# Substitutions in a minibinder against a periplasmic heavy metal sensor

The binder covered a largely helical surface of a periplasmic heavy metal sensor from Acidobacteriota, where hydrophobic patches lay among arginines and glutamines. All structures and changes in binding described here came from computation, and none from measurement.

Target sequence: MIPMLRPALLMTLLLFALPGQAQAEDERPLARFRMDQLQQTVGLPEDQARAVVDRWSRYDREQFEKTQQIQQLRRRFNDILLGPGSEEDKNAKVRPMLEQFVELRRQQADLKFKFEEDIRARLSPAQQVRLIIQVEEMQRRMLEAIRQGGIGNRPGLLRPGMGGGRRGGR

Starting binder sequence: MSIEEKVEKAFELFRDFIKEVLAFTIVFMKYVLKKAAKMKSPQAAARLIQEGGEDIQDVTKAKYYQFKQKVDEL

The 74-residue binder met this surface with two helices. The first lay against target Pro29, Leu30 and Phe33 and the region around Met142. The second ran from target Arg28 past Phe64 to Arg74 and Arg105. Each variant introduced one substitution into the best design so far, and substitutions were carried forward only where stated.

## 1. Phe24Ile

Phe24Ile, in the first helix, was predicted to weaken binding greatly. The phenylalanine had rested against target Leu30, whereas the isoleucine variant could not be placed reliably on the target. A shorter, branched side chain may have failed to fill the space left by the ring.

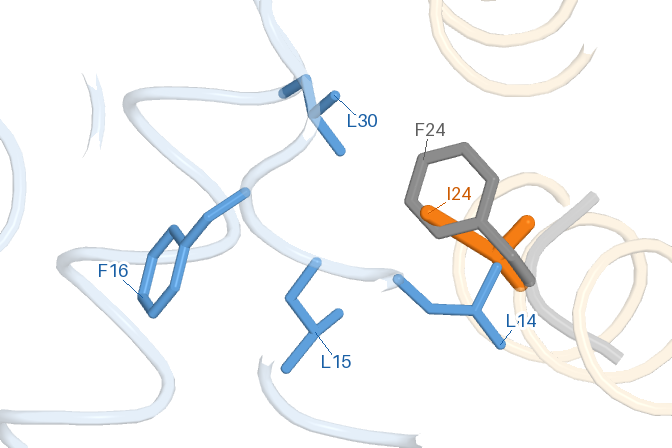
Phe24Ile is shown with the old side chain in gray, the new one in orange, and target Leu14, Leu15, Phe16 and Leu30 in blue. Here and below, any dashes link polar atoms that lie close in one sampled model; the discussion ignores those that don't recur across predictions.

## 2. Met29Gly

The first-helix substitution Met29Gly was predicted to be neutral. Neither residue made lasting contact with the target. The binder shifted, bringing its Lys19 and Ala23 against target Ile146 while its Val27 left target Phe33, changes that may have offset each other.

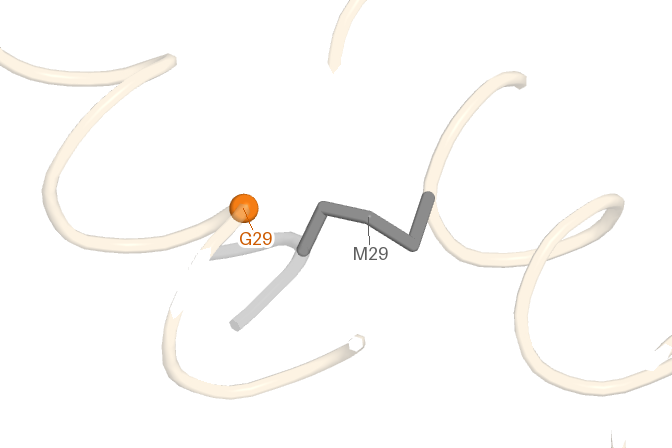
Met29Gly is shown with no target residue near enough to be drawn.

## 3. Lys19Thr

With Lys19Thr, also in the first helix, predicted affinity was essentially unchanged. Lysine had lain against target Leu143, while threonine only grazed Leu143 and Ile146 in a shifted complex. The lysine's packing therefore seemed to contribute little.

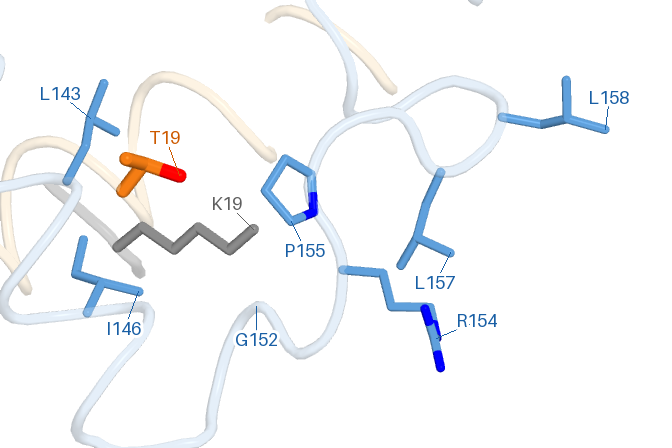
Lys19Thr is shown with target residues including Leu143, Ile146 and Arg154.

## 4. Asp72Tyr

Asp72Tyr, near the end of the second helix, came out level in the prediction. Tyrosine kept the aspartate's packing against target Arg74 but lost its salt bridge. The binder moved, and a new salt bridge between its Glu12 and target Arg159 may have compensated.

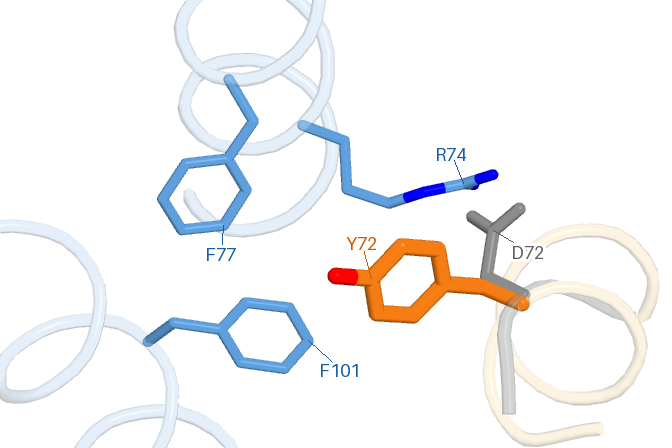
Asp72Tyr is shown with target Arg74, Phe77 and Phe101, with the old binder superimposed on the new pose.

## 5. Lys61Glu

Reversing a second-helix charge with Lys61Glu left predicted binding about the same. Lysine had touched target Phe64, whereas glutamate found no regular partner. As the binder moved, its Tyr65 also lost packing against target Phe64, and its Asp72 against target Arg74. The contacts did not explain why these losses were tolerated.

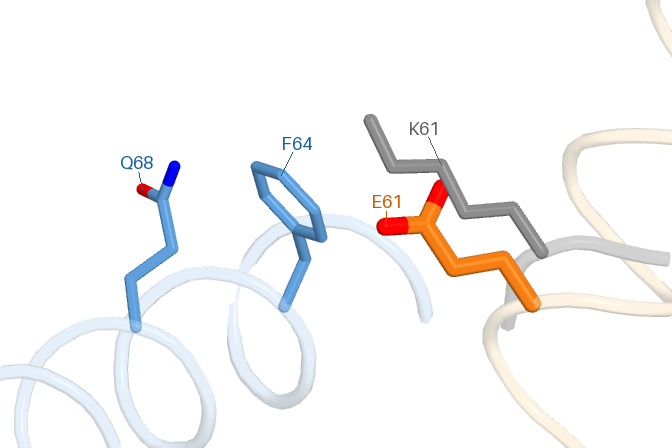
Lys61Glu is shown beside target Phe64 and Gln68.

## 6. Lys63Tyr

Predicted affinity was lower with Lys63Tyr in the second helix. The lysine had made no persistent target contact, and the variant had no well-defined placement, so the contacts offered no explanation.

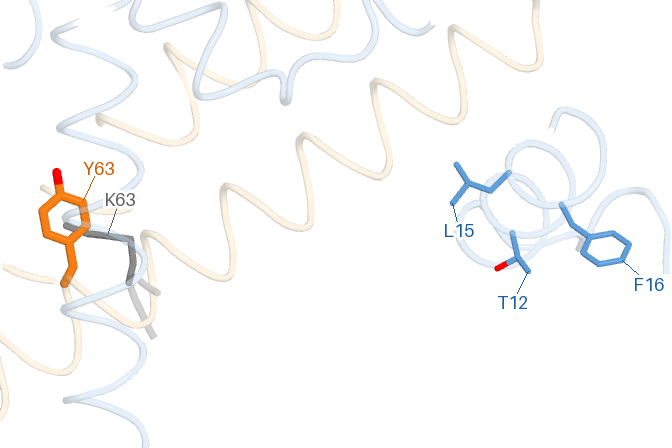
Lys63Tyr is shown with target Thr12, Leu15 and Phe16.

## 7. Ala23Gly

Ala23Gly, in the first helix, was predicted to strengthen binding and was carried forward. Alanine had pressed against target Met142, while glycine only brushed Met142 and Ile146. The binder shifted, and its Lys19 gained packing against target Ile146. Although glycine usually destabilizes a helix, removing the methyl group may have let this one settle more favorably on the hydrophobic patch.

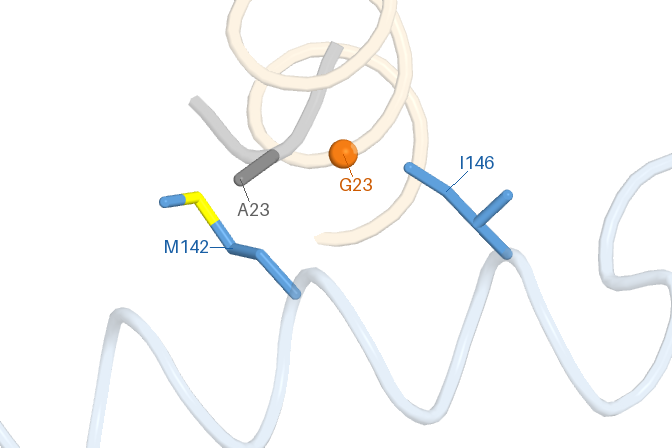
Ala23Gly is shown beside target Met142 and Ile146.

## 8. Leu48Phe

The second-helix variant Leu48Phe came out ahead in the prediction and became the best design so far. Both side chains lay against target Pro29, but an aromatic face often pairs well with a proline ring. An accompanying shift added a salt bridge between binder Arg47 and target Asp26, which may also have helped.

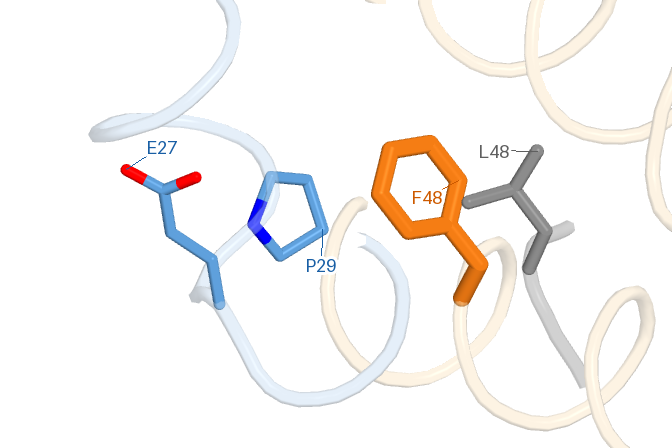
Leu48Phe is shown with target Glu27 and Pro29.

## 9. Phe28Gln

Predicted binding was far weaker with Phe28Gln. This first-helix phenylalanine had spanned target Pro29, Leu30 and Phe33, of which glutamine reached only Phe33. The binder also moved, parting its Arg47 from target Asp26. A flexible polar amide was probably a poor cover for this hydrophobic cluster.

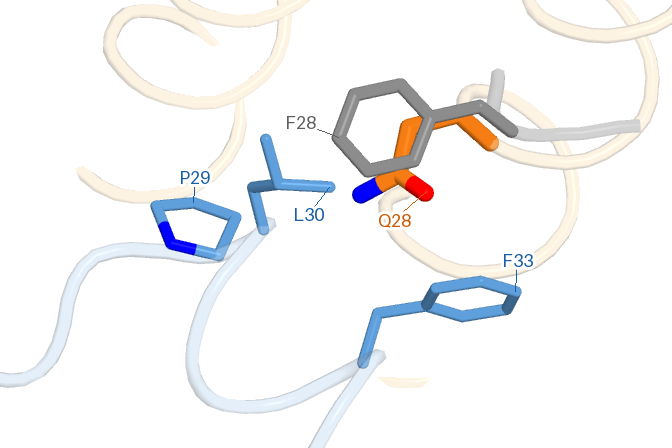
Phe28Gln is shown with target Pro29, Leu30 and Phe33.

## 10. Glu73Asp

Glu73Asp, at the end of the second helix, gave higher predicted affinity and was retained. Glutamate had lain along target Arg105 and formed a salt bridge with it. In the shifted complex, aspartate gave up that packing but bridged both Arg74 and Arg105, suggesting that the shorter side chain positioned its charge better between the arginines.

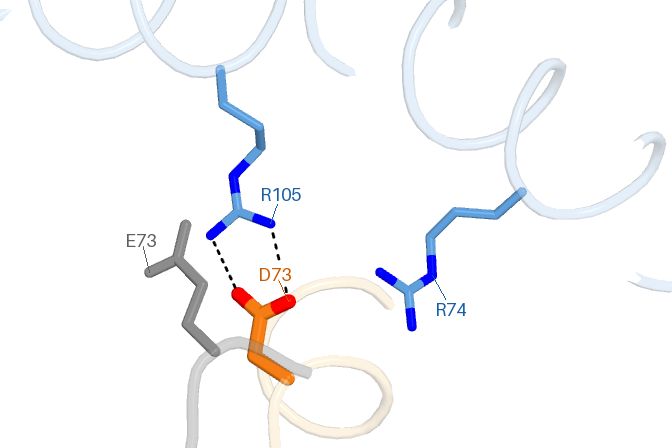
Glu73Asp is shown beside target Arg74 and Arg105.

## 11. Phe24Tyr

Phe24Tyr was predicted to be deleterious. The first-helix ring lost its packing against target Leu30 and only skimmed Met142, while binder Lys19 lost contact with target Ile146. Together with the isoleucine variant, this suggested that the site favored a flat, nonpolar ring and accommodated a hydroxyl poorly.

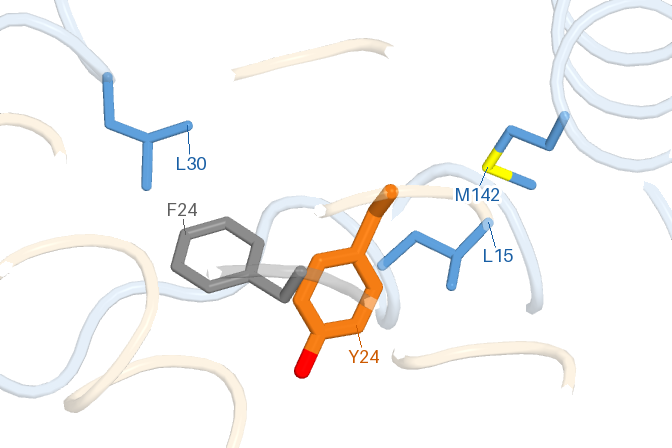
Phe24Tyr is shown with target Leu15, Leu30 and Met142.

## 12. Glu8Thr

Early in the first helix, Glu8Thr made no appreciable difference to predicted affinity. Neither side chain engaged the target consistently, as expected of a position outside the interface.

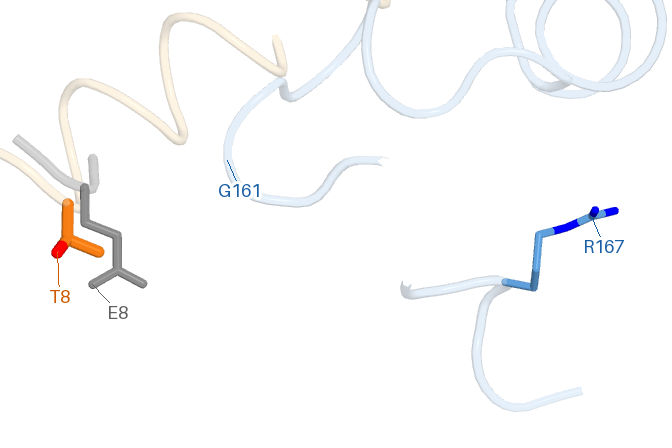
Glu8Thr is shown with target Gly161 and Arg167.

## 13. Tyr65His

Tyr65His, in the second helix, came out behind in the prediction. Tyrosine had contacted target Phe64, Gln68 and Gln71. Histidine instead lay against Thr67 and Gln68 and hydrogen-bonded to the latter, while binder Tyr31 gained a hydrogen bond to the backbone of target Phe33. These polar gains apparently did not make up for the lost packing.

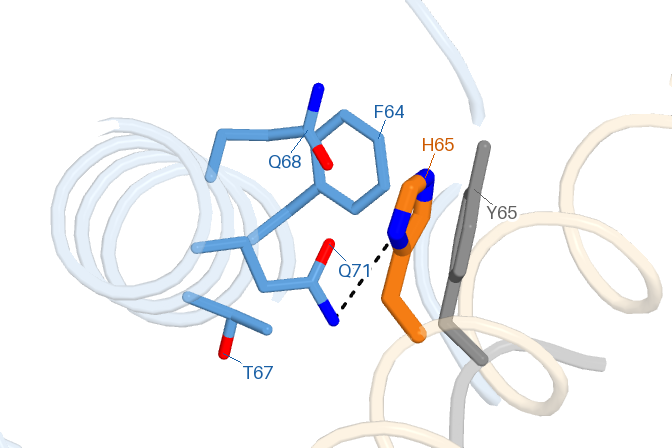
Tyr65His is shown with target Phe64, Thr67, Gln68 and Gln71.

## 14. Asp72Tyr

Asp72Tyr, now in a binder carrying Gly23, Phe48 and Asp73, was predicted to weaken binding. Tyrosine still lay against target Arg74 but lost the aspartate's salt bridge and backbone hydrogen bond to it. The binder shifted, separating its Lys68 from target Gln71 and breaking the bridge from its Asp73 to Arg74. The same substitution had been neutral earlier, perhaps because there had been less of a network to disrupt and a salt bridge had formed elsewhere.

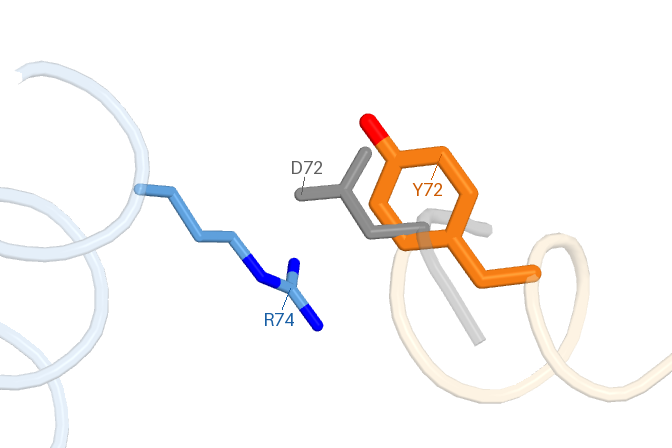
Asp72Tyr is shown beside target Arg74.

## 15. Asp55Ile

Predicted affinity was much lower with Asp55Ile in the second helix. Aspartate had formed a salt bridge with target Arg28 and a hydrogen bond to the backbone of Leu30. Isoleucine touched Pro29 and Leu30 but could supply neither interaction. In the shifted complex, binder Glu51 and Glu54 lost their bonds to target Arg28, and binder Phe24 moved from target Leu30 to Phe16. The aspartate thus appeared to hold this region in register.

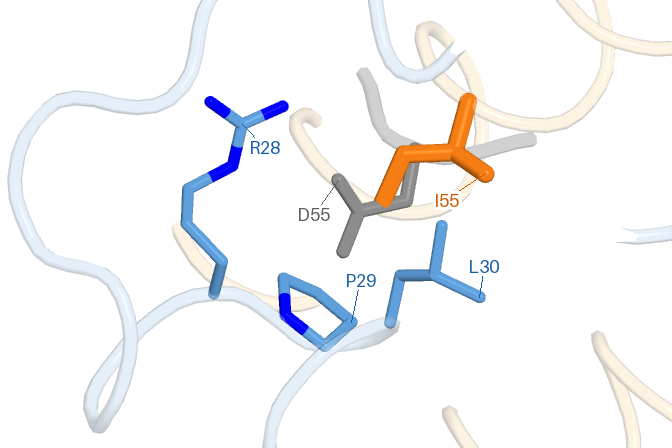
Asp55Ile is shown with target Arg28, Pro29 and Leu30.

## 16. Phe28Trp

The first-helix variant Phe28Trp came out far behind in the prediction. Phenylalanine had fitted against target Pro29, Leu30 and Phe33, but with tryptophan no dependable arrangement of the complex emerged. The indole may have been too bulky, which, with the glutamine result, implied that both size and hydrophobicity mattered.

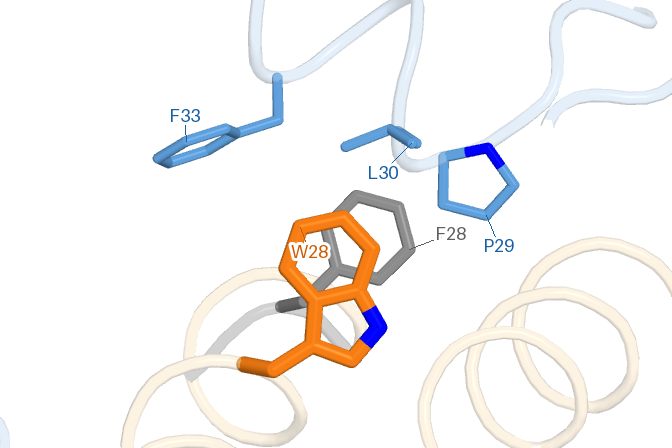
Phe28Trp is shown beside target Pro29, Leu30 and Phe33.

## 17. Glu51Gln

Removing a second-helix charge with Glu51Gln was predicted to be neutral. Glutamine preserved the packing against target Pro29 but lost a backbone hydrogen bond to Arg28. Neither that bond nor the charge seemed essential.

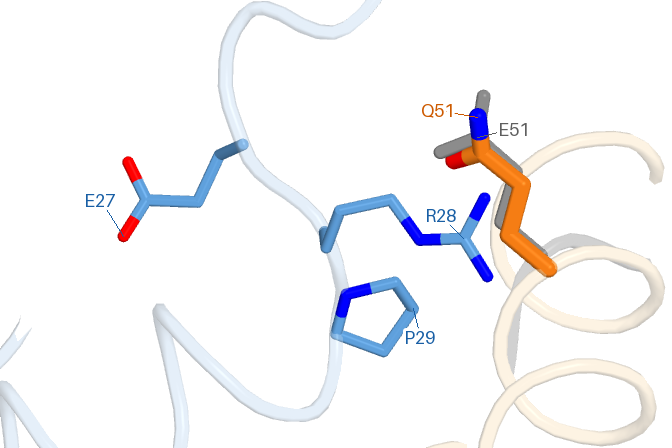
Glu51Gln is shown with target Glu27, Arg28 and Pro29.

## 18. Tyr65Leu

Predicted binding was stronger with Tyr65Leu, which was kept. On the second helix, leucine maintained the tyrosine's contacts with target Phe64 and Gln68 but not Gln71, and binder Lys61 no longer touched Phe64. The contacts alone did not account for the gain, although comparison with histidine suggested that a compact, nonpolar side chain suited this site.

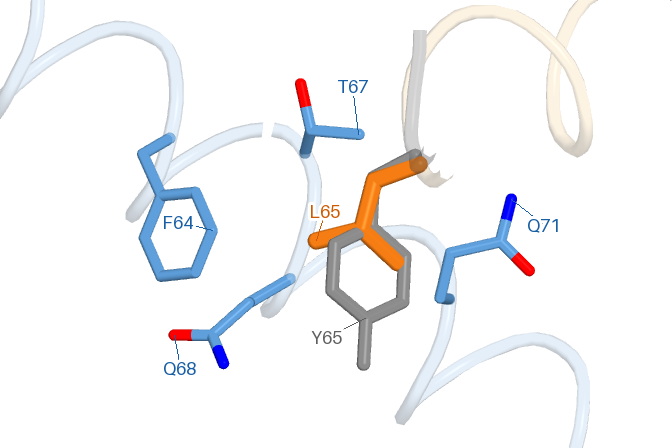
Tyr65Leu is shown beside target Phe64, Thr67, Gln68 and Gln71.

## Final design and target preferences

The best design overall combined Ala23Gly, Leu48Phe, Tyr65Leu and Glu73Asp. Its predicted binding was far stronger than that of the starting design, and its interface was modelled with confidence.

Final binder sequence: MSIEEKVEKAFELFRDFIKEVLGFTIVFMKYVLKKAAKMKSPQAAARFIQEGGEDIQDVTKAKYLQFKQKVDDL

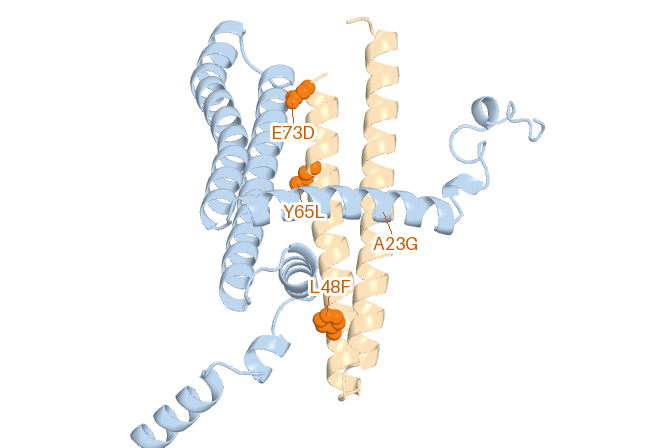
The whole final complex is shown with the target in pale blue, the binder in pale orange, and side chains that differ from the start as orange spheres.

The predictions depended most on binder positions 24, 28 and 55, which met the target segment from Arg28 to Phe33. They favored phenylalanine at 24 and 28 to cover the hydrophobic cluster, and aspartate at 55 to engage target Arg28 and the Leu30 backbone. Isoleucine or tyrosine at 24, glutamine or tryptophan at 28, and isoleucine at 55 were all disfavored, so even another aromatic ring was no safe replacement for either phenylalanine.

Around this core, the predictions favored glycine at binder position 23 near target Met142, phenylalanine at 48 against target Pro29, and leucine at 65 against target Phe64. Aspartates at 72 and 73 suited the basic patch formed by target Arg74 and Arg105. The predictions argued against histidine at binder position 65, tyrosine at 63 and, in the improved background, tyrosine at 72, while the substitutions tested at 8, 19, 29, 51 and 61 made little difference.